# Shaping a minibinder for a Pseudomonas AAA ATPase

Our target comes from an AAA family ATPase of Pseudomonas chlororaphis and may represent one domain of it.

Target sequence: MENIAQVINPDDYLETEFGREFTPERNKQAWALAYARLETELARAAAGARLYVVMGVQGAGKSRWVAENAERLGARAIVFDAALPARRHRQRLLALARQYAVPVIGVFVRASLEQALLRNARRALDKRVPEAALKSVFAMLEPPCEAEGFLRVESAGEGDLG

The binder is a 67-residue miniprotein with three helices.

Starting binder: SEEEELEEKIRFFEYIMRQLPDVDILGLDSDDDKPIDDFLSEVFEDEEEKESYKDAFKKYKKLLRSR

Here is the predicted structure of the unmutated complex.
Amino acid sequence: MENIAQVINPDDYLETEFGREFTPERNKQAWALAYARLETELARAAAGARLYVVMGVQGAGKSRWVAENAERLGARAIVFDAALPARRHRQRLLALARQYAVPVIGVFVRASLEQALLRNARRALDKRVPEAALKSVFAMLEPPCEAEGFLRVESAGEGDLG
Amino acid sequence: SEEEELEEKIRFFEYIMRQLPDVDILGLDSDDDKPIDDFLSEVFEDEEEKESYKDAFKKYKKLLRSR
Repeated sequence: MENIAQVINPDDYLETEFGREFTPERNKQAWALAYARLETELARAAAGARLYVVMGVQGAGKSRWVAENAERLGARAIVFDAALPARRHRQRLLALARQYAVPVIGVFVRASLEQALLRNARRALDKRVPEAALKSVFAMLEPPCEAEGFLRVESAGEGDLG
Repeated sequence: SEEEELEEKIRFFEYIMRQLPDVDILGLDSDDDKPIDDFLSEVFEDEEEKESYKDAFKKYKKLLRSR
């Protein structure tokens, strides 16, 4: 526990004793709580801390990347796990990290649209998302780049390149 | 059915909102159509499909306000 990265995911704040429950107001609060926790972690970050922003569509493998890497990154690392498909969605995160002088590493978890659709079709019915929604997030995708303010960008997963 | 199609489109909007920041990107709390028009133009090319989703979005807003 003490020696692994702190992982922040807005969807965690939608969980109830009856499962994940969505309303627009709950979603707004979930994001506000995620940003509040992010600011808390940034304010207490040790020297050498890094913020890892893990991006990608549902089905790309973000959760697996986080699970496989949280120990390696260590307790100084902060991980923010959310889709954030376009640059405009990342601006607040990057500005907040800059405010606390914590460098940000982008982790773009790639998958082809075909792979994402296939994995979605295999999910339990109650967890399956509409295919139009996956296609829409894919259409919005802008690969992260250093010009946005990332110290560097790392690619993960198996997309068109792999 | 029309009811099933509406429910599917509502699930679409709810999923999209989960993927994005807490900013009201779709304009749920506003009478300004620009946010939803911009979003639908970004993700759909077919005009009939865009109008279908816009109609569903308007119904979703009414449903939420009736609660």

The site includes target F22, P24 and W31, a stretch from A83 to H89, and another from V129 to M140. All structures and outcomes here are computed, and none has been checked by experiment. Every mutation is in the binder, and each mutant is built on the running best and compared with it.

## Mutant 1

Does V23P weaken or strengthen association with the target?

Prediction: It strengthens it. In the loop after helix 1, valine makes no lasting target contact, whereas proline rests against target K28. Its ring may also stiffen the loop in a useful shape. This becomes the running best.

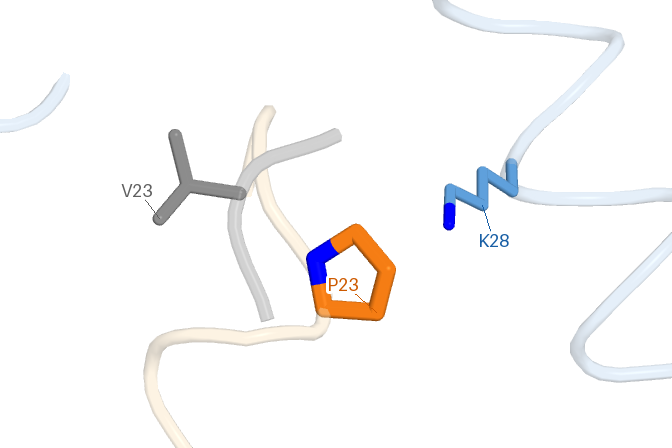
V23P near target K28, with the old binder overlaid on the new pose, the old side chain gray, the new one orange and the target blue. Each close-up shows one of several predicted models, with close polar atoms joined by dashes; the text goes by what most predictions agree on, which may be fewer bonds.

## Mutant 2

What is Y60F likely to do to binding?

Prediction: Likely diminish it. The helix 3 tyrosine only grazes target F22 and P24, and phenylalanine grazes just P24. Such faint contacts hardly explain the loss. We keep tyrosine.

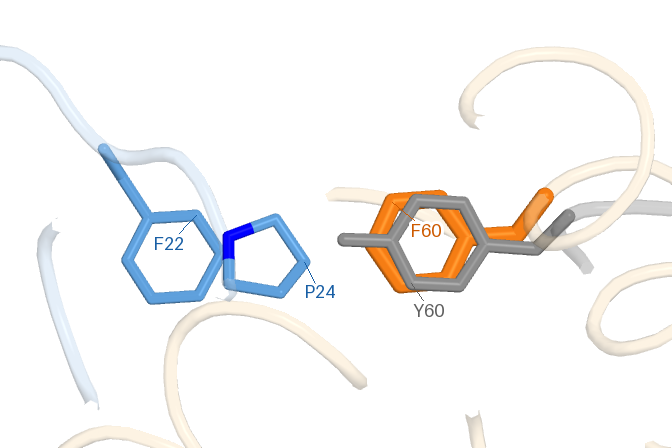
Y60F with target F22 and P24.

## Mutant 3

How do E14W, Y15I and L20W together alter the interaction?

Prediction: It is greatly diminished. In helix 1, binder E14 lies against target F22, and Y15 against target Q58, V129 and A133. Binder L20, in the following loop, touches target P85 and H89. The mutant cannot be placed reliably, so we cannot read new contacts or single out a cause. We discard it.

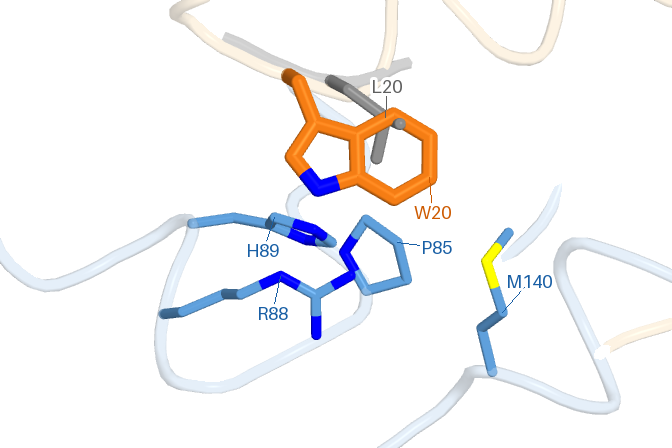
L20W with target P85, R88, H89 and M140.

## Mutant 4

What is your best estimate: does S41N strengthen, weaken or preserve binding?

Prediction: It preserves it. Neither polar side chain engages the target steadily from this helix 2 position. Serine stays.

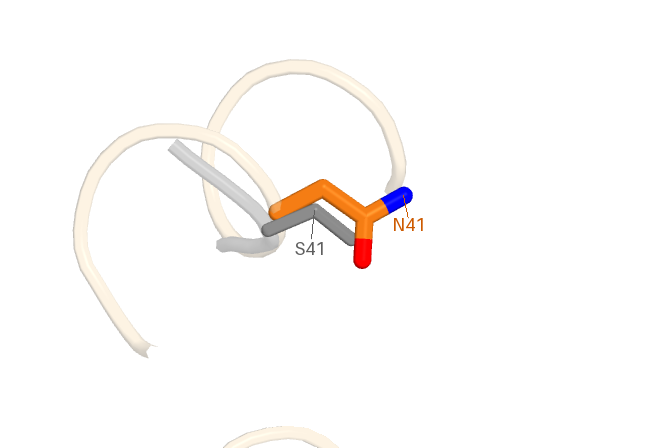
S41N, with no target residue near enough to draw.

## Mutant 5

Do E7R, F12Y and M17I weaken or strengthen the association?

Prediction: They strengthen it. All lie in helix 1. Position 7 stays clear of the target, and I17 retains methionine's packing on target F22 and backbone hydrogen bond to target N27. Binder Y12 keeps the ring against target A132, A133 and S136 and adds a hydrogen bond to S136.

That bond is an attractive explanation, but this mutant cannot isolate it. All three mutations carry forward, despite lost packing on target P85, K28 and M140.

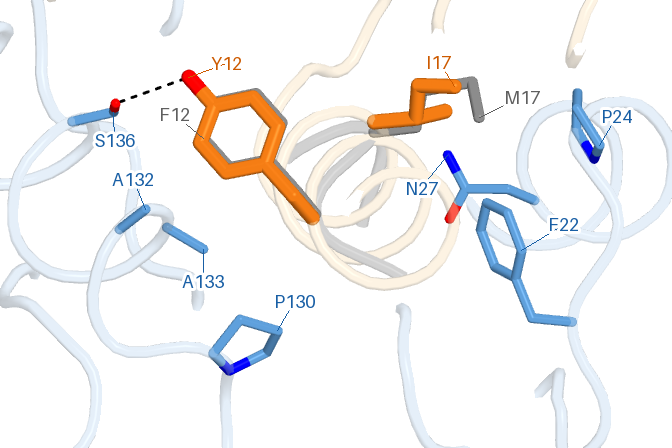
F12Y and M17I with target F22, N27, A132, A133 and S136.

## Mutant 6

What are D29E, E49I and R65K likely to do to binding?

Prediction: Likely diminish it greatly. Loop residue E29 gains a salt bridge to target K28, while positions 49 and 65 in helix 3 remain out of steady contact. The contacts do not explain the drop, and we discard the set.

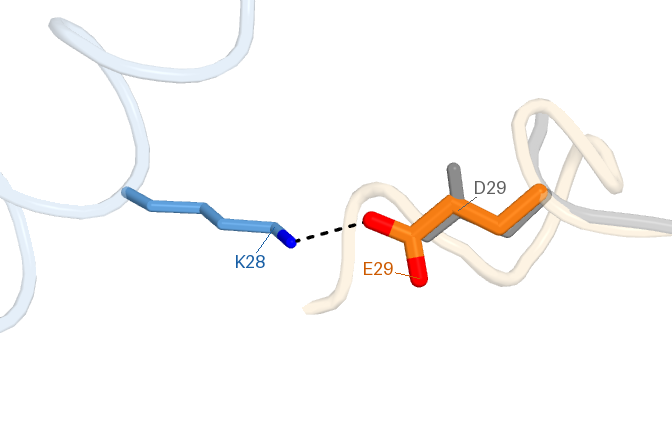
D29E with target K28.

## Mutant 7

How does I25P alter the interaction?

Prediction: It is enhanced. This loop position gives up its packing on target R88, but binder L20 regains target P85 and binder P23 regains target K28. Proline restricts the backbone, so it plausibly helps by positioning its neighbors. This is the new running best.

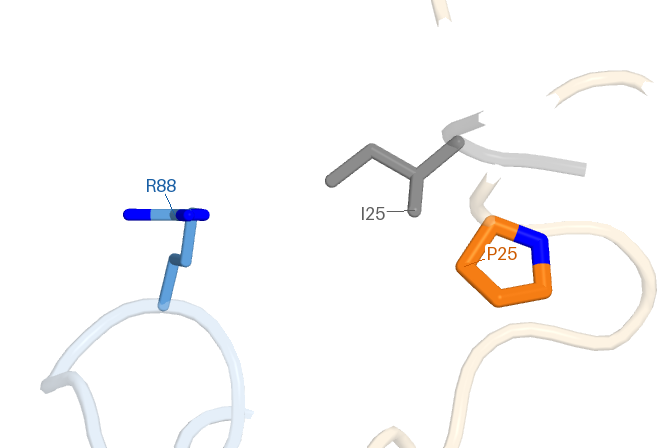
I25P with target R88.

## Mutant 8

Would you estimate that Y12S strengthens, weakens or preserves binding?

Prediction: It weakens it greatly. Serine touches target P130 and A133 but loses A132 and S136, including the hydrogen bond. A new bond from binder Y15 to the backbone of target Q58 does not compensate. A hydroxyl alone seems insufficient without the ring's reach and surface. Tyrosine stays.

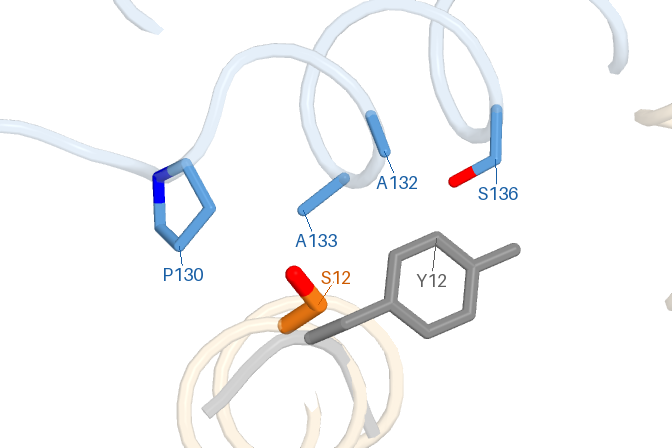
Y12S with target P130, A132, A133 and S136.

## Mutant 9

Do P21L, P23T and F39Y weaken or strengthen the association?

Prediction: They weaken it. In the loop, binder L21 keeps proline's contacts with target W31, Y35 and L84 but misses H89, and T23 still touches target K28. In helix 2, Y39 still meets target M140. Binder I17 loses its backbone bond to target N27. Removing two prolines may loosen the loop, though no single mutation can be blamed. None is kept.

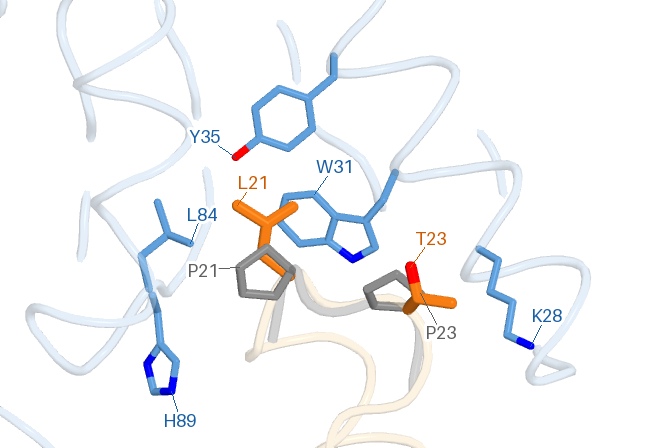
P21L and P23T with target K28, W31, Y35, L84 and H89.

## Mutant 10

What is I16V likely to do to binding?

Prediction: Likely little. Shortening this helix 1 side chain reduces its packing on target A133 to a light touch, while binder V43 picks up target M140. The extra carbon appears dispensable, but the running best stands.

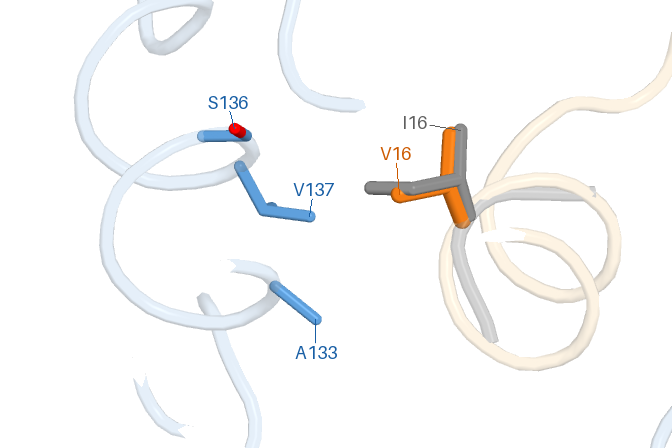
I16V with target A133, S136 and V137.

## Mutant 11

How do R7E, D29E and R65K alter the interaction?

Prediction: It is essentially unaltered. Positions 7 and 65 still have no steady partner. Binder D29 by now forms a salt bridge with target K28, and E29 keeps it while approaching the like-charged target E25. We adopt none of these.

Mutant 6 shared D29E and R65K, so suspicion there falls on E49I, although the backgrounds differ.

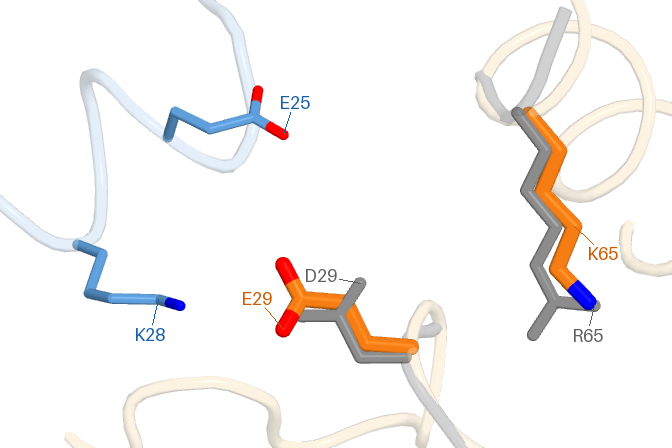
D29E and R65K with target E25 and K28.

## Mutant 12

By your estimate, does R18I strengthen, weaken or preserve binding?

Prediction: It weakens it greatly. From helix 1, arginine forms a salt bridge with target D11, lies against target L14 and F22, and hydrogen-bonds to the target's W31 through the backbone. With isoleucine, no reliable pose emerges. Arginine's length and charge probably both matter, even with the positive target R20 nearby. We keep it.

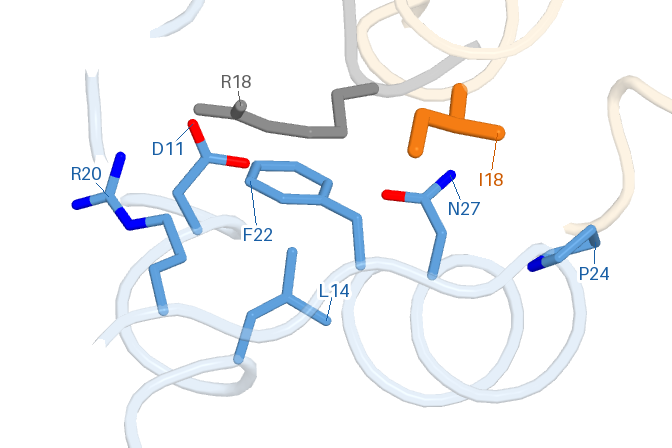
R18I with target D11, L14, R20 and F22.

## Mutant 13

Does R11I weaken or strengthen the association?

Prediction: It does neither. Both side chains rest on target P130 from helix 1. This arginine seems to supply mainly nonpolar surface, which isoleucine also offers. The running best is unchanged.

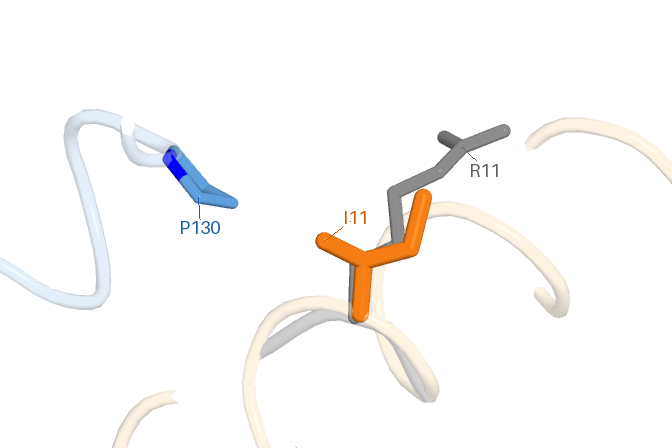
R11I with target P130.

## Mutant 14

What is R67Q likely to do to binding?

Prediction: Likely nothing much. The binder's terminal arginine only brushes target T23, and glutamine makes no lasting contact, so little seems to be at stake. R67 stays.

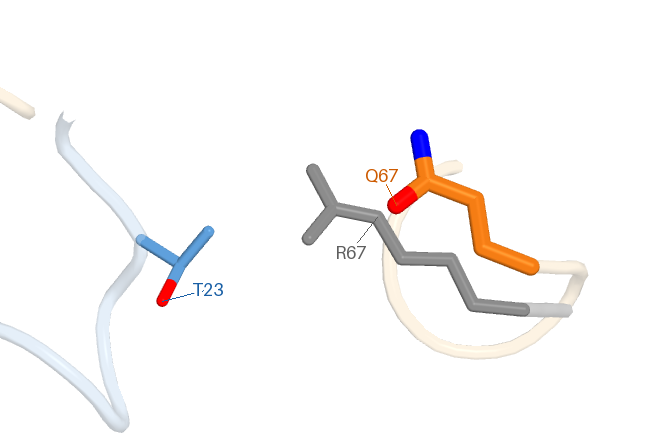
R67Q with target T23.

## Mutant 15

How do Y12L, P21E and F44Q alter the interaction?

Prediction: It is greatly diminished. Binder L12 keeps target A132 and A133 but loses S136. Binder E21 keeps target W31 and Y35 and gains a salt bridge to target R92, but loses L84 and H89. After helix 2, Q44 gives up phenylalanine's faint touch on target S136.

Binder E8 and I16 also lose their packing. The new salt bridge does not rescue the combination, and we cannot apportion the damage. We discard it.

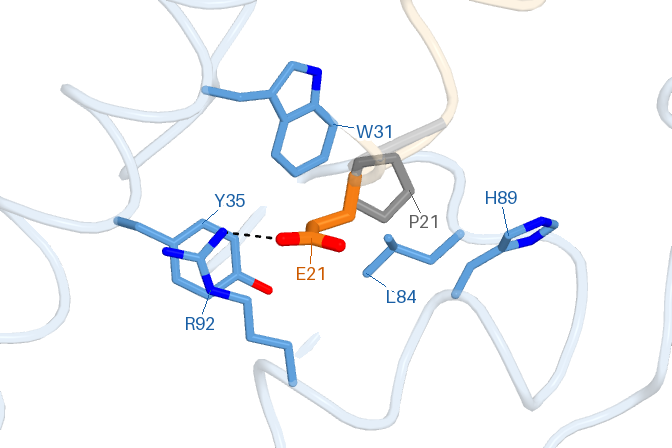
P21E with target W31, Y35, L84, H89 and R92.

## Mutant 16

Would you expect I17M to strengthen, weaken or preserve binding?

Prediction: It preserves it. Either hydrophobic residue covers target F22 and keeps the backbone bond to target N27. Isoleucine stays. Since reverting position 17 is neutral, as was the set reverting position 7, F12Y is the likeliest source of mutant 5's gain.

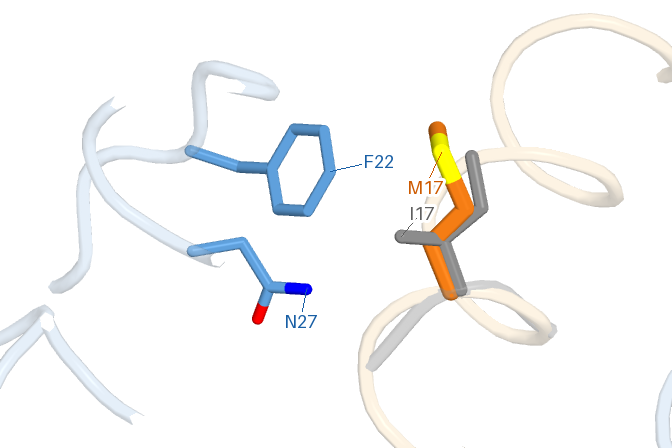
I17M with target F22 and N27.

## Mutant 17

Does L64H weaken or strengthen the association?

Prediction: It does neither. Histidine takes over leucine's helix 3 contact with target P24. The salt bridge between binder D29 and target K28 disappears, suggesting that it contributes little. We retain leucine.

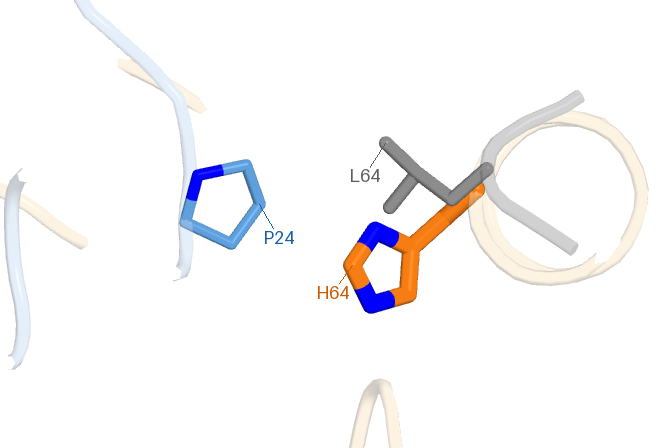
L64H with target P24.

## Mutant 18

What is L28Y likely to do to binding?

Prediction: Likely little. Tyrosine, like leucine, reaches target P24 from the loop. Binder Q19, L20 and P21 lose contact with target A83, P85 and L84 respectively, with no clear net cost. Leucine stays.

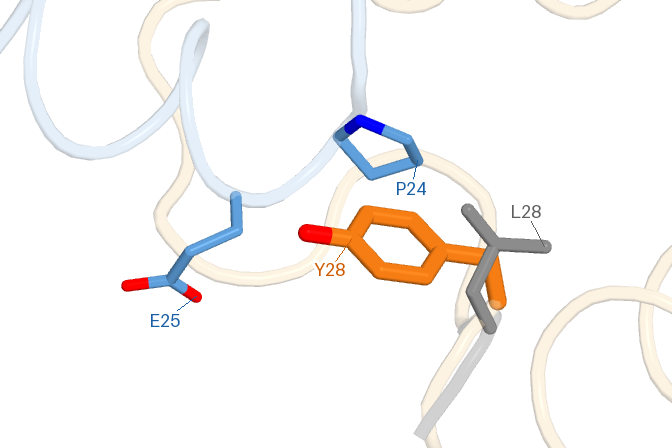
L28Y with target P24 and E25.

## Mutant 19

How do R18E, E42D and Y60H alter the interaction?

Prediction: It is greatly diminished. Binder E18 still touches target L14 and F22 and now pairs with target R20, but faces the like charge of target D11. In helix 2, the shorter D42 loses glutamate's salt bridge to target R88 and packing on target M140. Binder H60 loses tyrosine's faint contacts.

The result fits a need for arginine at 18, though any of the three may contribute. None is kept.

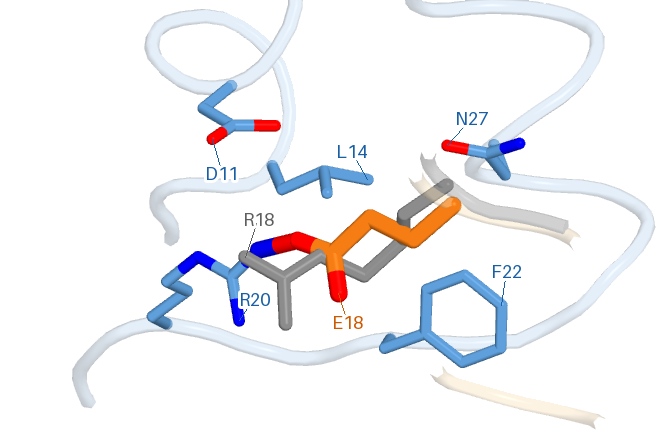
R18E with target D11, L14, R20 and F22.

## What the predictions favor

The overall best is mutant 7, carrying E7R, F12Y, M17I, V23P and I25P. Its modelled interface is confident, and it is predicted to bind far better than the start.

Final binder: SEEEELREKIRYFEYIIRQLPDPDPLGLDSDDDKPIDDFLSEVFEDEEEKESYKDAFKKYKKLLRSR

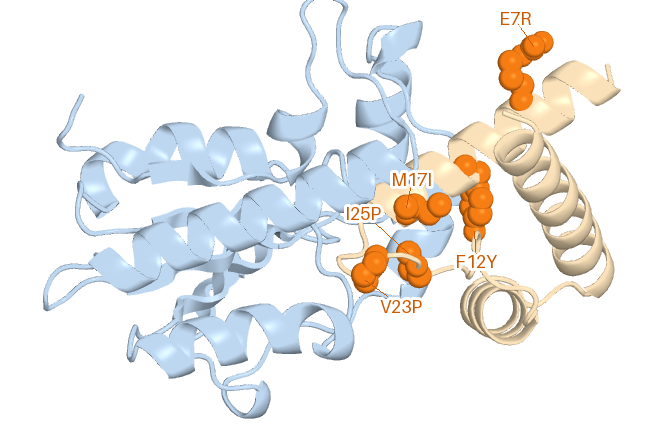
The final complex, with the target pale blue, the binder pale orange and side chains changed from the start as orange spheres.

The predictions favor an interface carried by helix 1 and the following loop. Binder position 12 wants tyrosine, to cover target A132 and A133 and hydrogen-bond to S136. Position 18 wants arginine, to reach across target L14 and F22 to D11. Prolines at binder positions 23 and 25 each help, probably by shaping the loop.

Binder E14, Y15, L20, P21, F39 and E42 supply further packing, with E42 also pairing with target R88. They change only in combinations that fare worse, so keeping them is prudent, though their individual worth is unresolved. Binder positions 11, 16, 17, 28 and 64 accept the alternatives tried, each offering some nonpolar surface.

The predictions argue against shrinking binder Y12, removing the positive side chain at 18, or replacing Y60 with phenylalanine, and less certainly against isoleucine at 49. A new salt bridge is not reason enough to keep a mutant, since several appear in designs predicted to bind far worse.